# Design review: a minibinder against the bacterial ferric uptake regulation protein

Target sequence: MSNKEQEVLEKYISQHNLKITKQRRAVLEAFLNCEDHVSAEELYKIVSAKEPKIGLATVYRTLSLLTESGLAAELDFGDGQKRYEMNYAHEHHDHMICTECGKIIEFHNEVIEKLQEEVAQKNGFKMTSHKLDLFGICKECQQ

Starting binder sequence: SERREMREYLKREFERELERLRAEGIDPEESEDEAVFLRIVRRLLEAREEFRERMARRRARQQ

Modelled complex:
Amino acid sequence: MSNKEQEVLEKYISQHNLKITKQRRAVLEAFLNCEDHVSAEELYKIVSAKEPKIGLATVYRTLSLLTESGLAAELDFGDGQKRYEMNYAHEHHDHMICTECGKIIEFHNEVIEKLQEEVAQKNGFKMTSHKLDLFGICKECQQ
Amino acid sequence: SERREMREYLKREFERELERLRAEGIDPEESEDEAVFLRIVRRLLEAREEFRERMARRRARQQ
């Protein structure tokens, strides 16, 4: 491959990589603006308004990175669709899910959090995170 | 709410980190370097912990 051909290829790769990095930043920015949990598809719709050429795959890869980093939490409520939310630590990891209508109710209880820590400590376990989901029937669906 | 306050703090730190990168001569919108994106994520993780410590001190003063 000639030096000129190498330069053209390197420039193309550089421009493509710059575009991907900009798209990832846009995904992060949109994610920070979400008040509730969001699916990758919902986030994609938000980001594509600003970055029309973004692909759903880029959104998924960015959310995966944010989840691996601990900045985001991946939620699975049994409906076949993964959702993501900001990882607010123990206070915002707990959910009640209505199995009738799909409503998701966020909750935090300090006593539950302390008991989880106590169980971990008694077993010599350094807890770095937890997930607690409660499944049941919401007030509206019980009527 | 504390959740809304944390989100606003993280959004502000996101913008501040972009400004820091620009002051270092790095355009975060044009950078090829994946490390730039990861640096932003790492800063937000640090900012989250700073916010949690701040709220813990606020609650202690209210008792």

The site combines a hydrophobic patch (target L28, L32, L65, L66 and L71), the neighbouring basic residues R24 and R25, and a strand and loop running from E85 to H90. The 63-residue binder meets it with two helices and their connecting loop.

Nothing here is measured: all structures and effects on binding are computed. Each candidate is made from, and compared with, the parent sequence, meaning the best design up to that point.

## The hydrophobic patch and its basic edge

The first candidate, F14W in helix 1, is predicted to impair binding. Tryptophan lies against the same target residues as phenylalanine: R25, L28, E29 and L32. The larger ring finds no new partner and may fit the space less comfortably, so F14 stays.

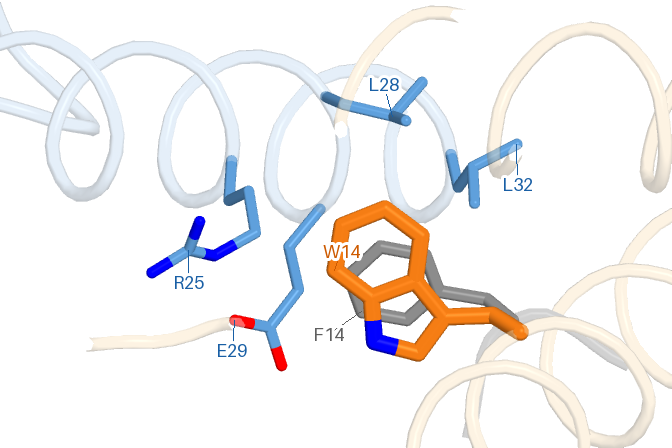
F14W beside target R25, L28, E29 and L32, with the old side chain in gray, the new one in orange and target residues in blue. In every panel, a dashed line is a polar contact in that particular model; the text counts only contacts that most of the models share.

With E34Y in helix 2, predicted binding is essentially unchanged. A salt bridge to target R24 gives way to packing against target I13, L18, K19 and I20, while binder E32 loses its hydrogen bond to target S14. The gains and losses may cancel, and E34 remains.

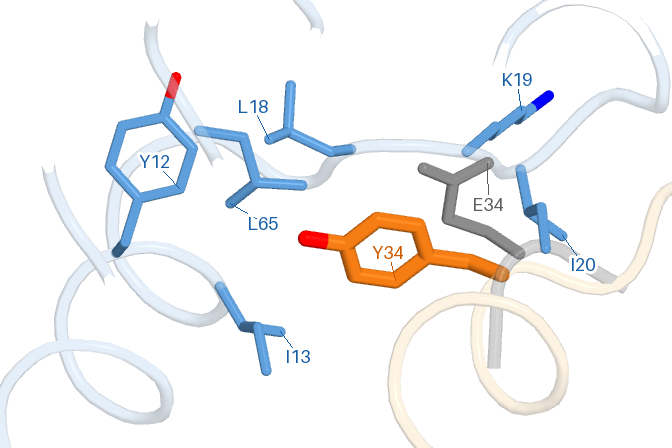
E34Y with target Y12, I13, L18, K19, I20 and L65, the old binder superimposed on the new pose.

Predicted affinity increases with L45V, farther along helix 2, and this candidate becomes the parent sequence. Valine keeps contact with target S69 and L71 but gives up G70, and binder V41 now reaches target L65. A shorter side chain may let the helix settle better against the patch.

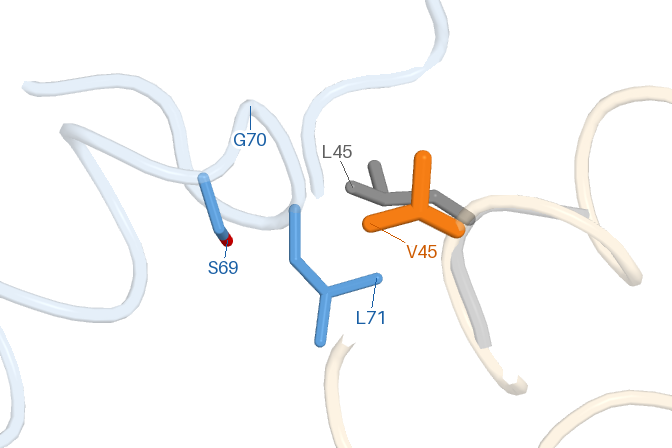
L45V beside target S69, G70 and L71.

## The connecting loop and the interface margins

The loop mutation E29P weakens the modelled interaction and is dropped. The salt bridge to target R25 disappears, and proline only grazes target N17. Contacts shift elsewhere too: binder D33 gains target I20 and T21, while binder F37 trades target R25 for L66. Either the lost charge pair or proline's constrained backbone could be responsible.

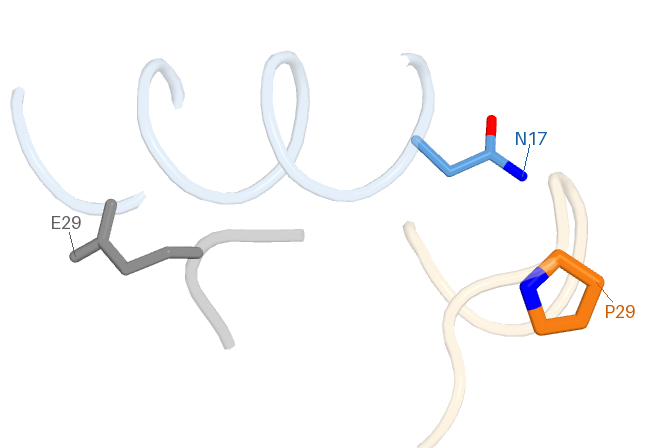
E29P near target N17, the old binder superimposed on the new pose.

In the same loop, E32N is predicted to improve binding and is carried forward. Both side chains rest on target L18, and the other changes are losses: binder R7 leaves target L32, and binder V41 leaves target L65. These contacts do not explain the gain.

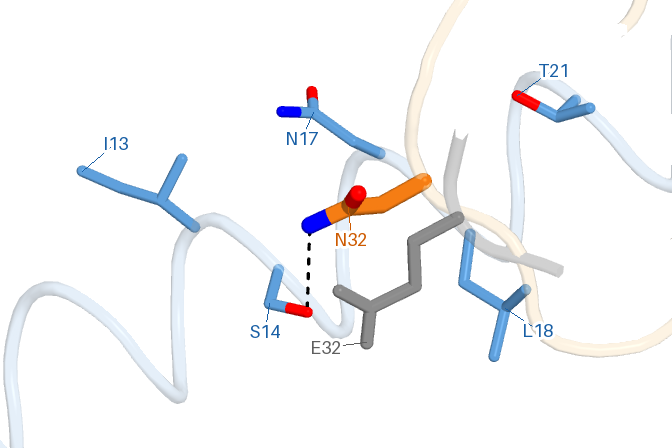
E32N among target I13, S14, N17, L18 and T21.

Predicted binding is weaker with N32L, so asparagine stays. Leucine retains target L18 and adds S14 and N17, while binder R3, F37 and V41 also gain contacts. A nonpolar side chain may suit this partly polar surface poorly, however much of it is touched.

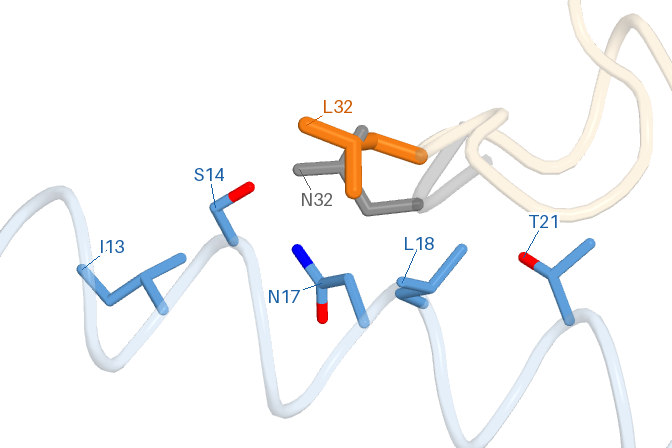
N32L among target I13, S14, N17, L18 and T21.

E49W, in helix 2, reduces predicted binding and is not kept. Glutamate only brushes target A89, and tryptophan finds no lasting partner. Elsewhere the changes are mixed, including a new salt bridge from binder R3 to target E85 and a lost hydrogen bond from binder R7 to target Y88. Leaving a large aromatic group unburied is one plausible cost.

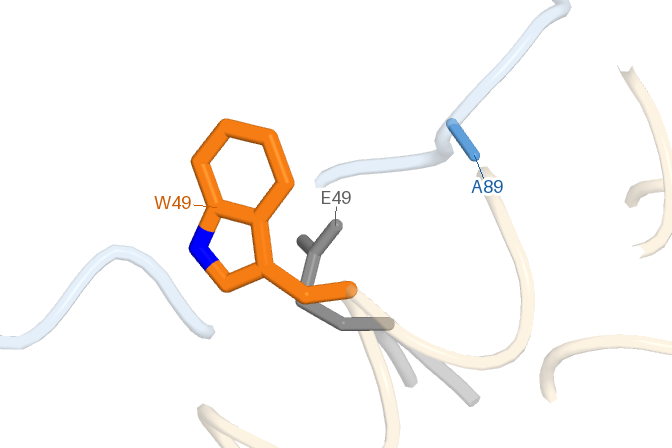
E49W near target A89.

Back in the loop, predicted affinity decreases with N32Q, and the parent sequence stands. Glutamine keeps target L18 and adds a hydrogen bond to target S14, so the contacts offer no clear cause. Since asparagine also outperforms glutamate and leucine in the predictions, the position appears to prefer a short, neutral, polar side chain.

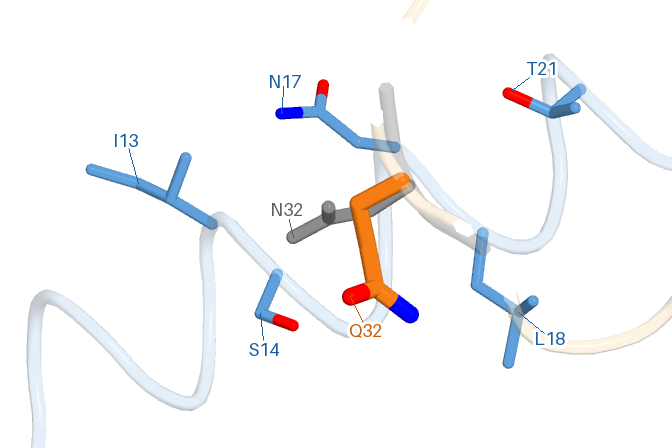
N32Q among target I13, S14, N17, L18 and T21.

The modelled interaction also gets weaker with the adjacent mutation D33N, which is discarded. Aspartate has only marginal contact with target T21, and asparagine has no persistent target contact. The charge might support the loop's shape or complement the basic surface nearby, but direct contacts leave the result unexplained.

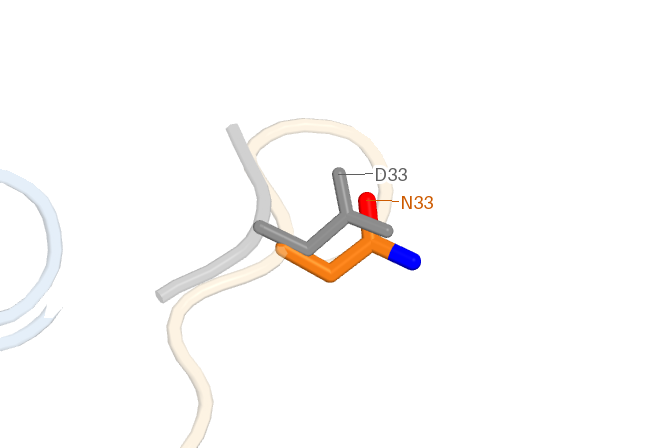
D33N, with no target residue close enough to be drawn.

## The surface around target Y88

R3Q, near the start of helix 1, is predicted to impair binding. Arginine lies against target Y88, hydrogen-bonds to H93 and forms a salt bridge with E106. Glutamine keeps Y88 and H93 and adds a hydrogen bond to H92, but loses the salt bridge. The charge pair probably matters more than its replacement, and R3 is retained.

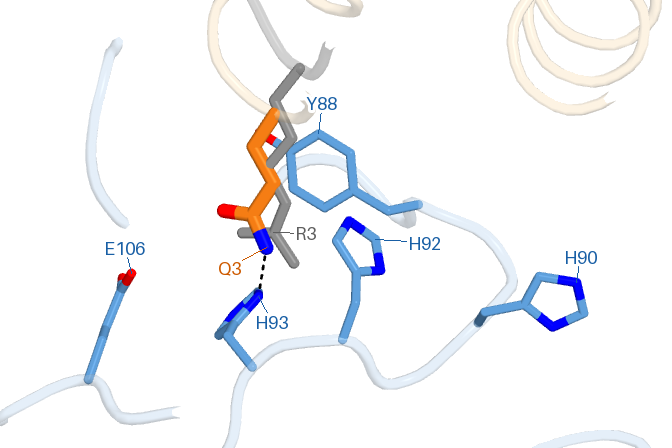
R3Q with target Y88, H90, H92, H93 and E106.

Predicted binding is stronger with R48Q in helix 2, which joins the parent sequence. Arginine hydrogen-bonds to the backbone of target G70 and N87 and leans on Y88 and A89. Glutamine instead bonds to the backbone of L71 and N87 and nestles against both. Among other shifts, binder R52 gains a hydrogen bond to the target N87 backbone, and binder R3 pairs with target E85. The shorter amide, able both to donate and to accept hydrogen bonds, may match this exposed backbone better.

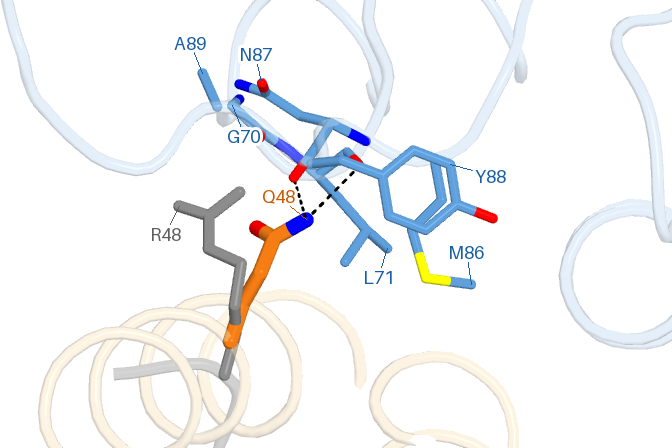
R48Q with target G70, L71, M86, N87, Y88 and A89.

## Target R25, L65 and the flanking surface

L18Q, in helix 1, increases predicted affinity and is adopted. Leucine scarcely reaches target R25, whereas glutamine hydrogen-bonds to it, and a salt bridge appears between binder E30 and target K22. An amide oxygen is a natural partner for arginine, which plausibly accounts for the gain.

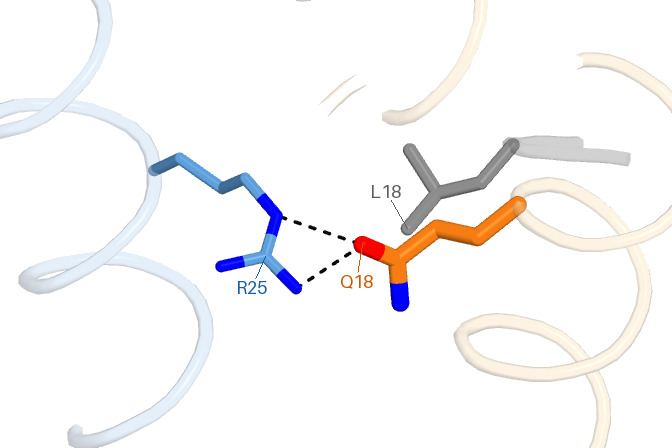
L18Q beside target R25.

L38F, in helix 2, leaves predicted binding about the same and is not taken up. The ring contacts target L65 as leucine does, while binder F37 and V41 lose touch with that residue. The salt bridge from binder E30 to target K22 also goes, suggesting that it is not essential.

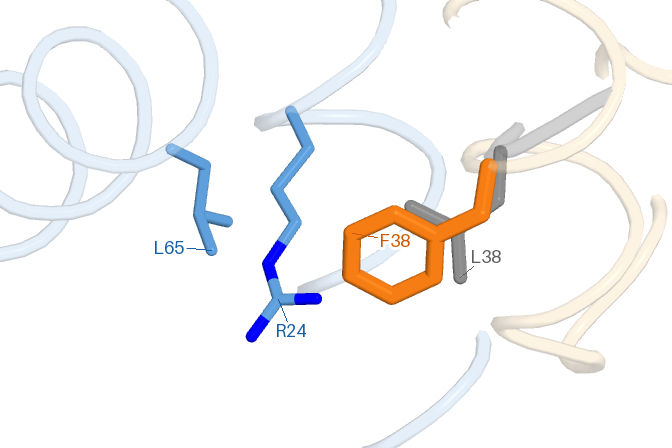
L38F beside target R24 and L65.

Next to it, F37W makes the modelled interaction weaker. Tryptophan keeps target R24 and R25 but exchanges L28 and L65 for L66, and binder L38 and V41 also lose target L65. The bulkier ring seems to disturb the packing of this whole stretch, so F37 stays.

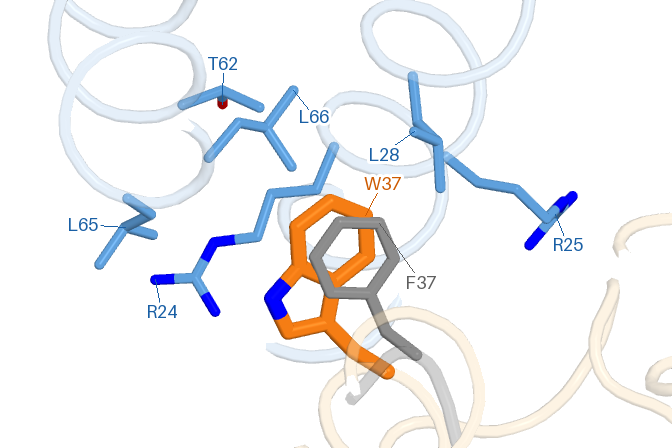
F37W among target R24, R25, L28, T62, L65 and L66.

The charge reversal R7D, in helix 1, has little effect on predicted affinity. Arginine's contacts with target E35 and M86 are replaced by packing and a hydrogen bond with target Y88. Binder M6 loses target M86, and binder K11 shifts from target L32 to N33. The arrangements appear comparable, and the parent sequence keeps R7.

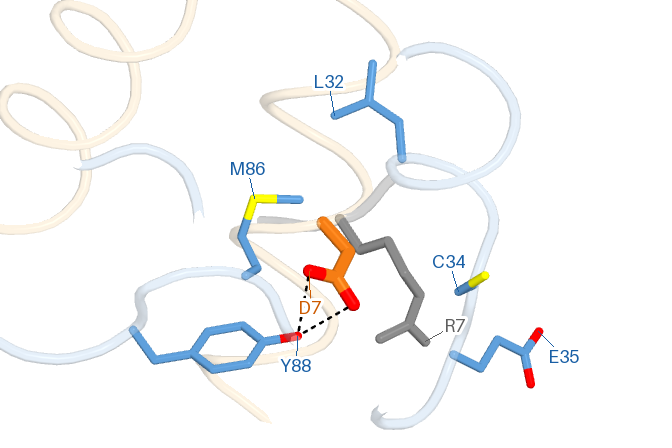
R7D with target L32, C34, E35, M86 and Y88.

With L38Y, predicted binding is effectively unchanged, and leucine remains. Tyrosine preserves the contact with target L65, while binder E30 again parts from target K22. This position seems to tolerate an aromatic ring without profiting from it.

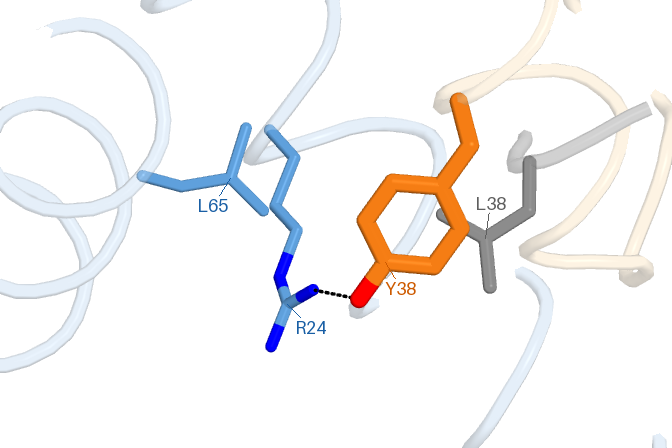
L38Y beside target R24 and L65.

## The interface as a whole

The best design combines L18Q, E32N, L45V and R48Q. Its predicted binding is far stronger than that of the starting binder, and its interface is modelled with confidence.

Final binder sequence: SERREMREYLKREFEREQERLRAEGIDPEESNDEAVFLRIVRRLVEAQEEFRERMARRRARQQ

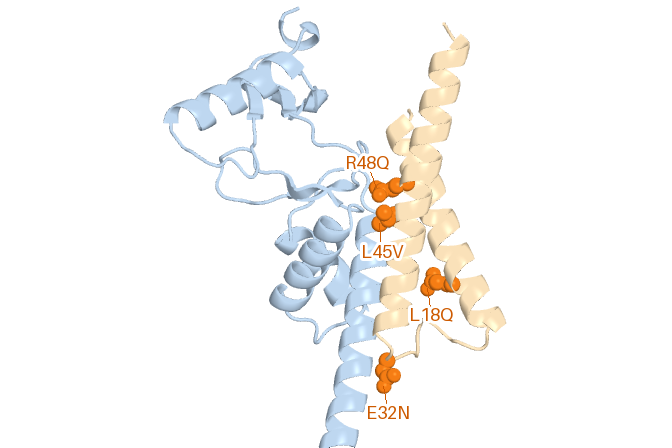
The final complex, with the target in pale blue, the binder in pale orange and side chains that differ from the start as orange spheres.

The predictions favor a closely fitted hydrophobic core, with binder F14, F37, L38, V41, L44 and V45 covering the target's leucine patch. Phenylalanine is preferred to tryptophan at 14 and 37, and valine to leucine at 45, while 38 accepts leucine, phenylalanine or tyrosine.

Around that core, they favor neutral amides on the binder: Q18 facing target R25, N32 beside target S14 and L18, and Q48 against the backbone of target L71 and N87. Charges worth keeping are binder R3, paired with target E85 and E106, binder E29, paired with target R25, and binder D33, whose role is unclear. Binder positions 7 and 34 appear more forgiving.

The predictions argue against enlarging the core phenylalanines, placing proline at binder position 29, using a longer or nonpolar side chain at 32, or adding tryptophan at 49, where it has no target surface to rest on.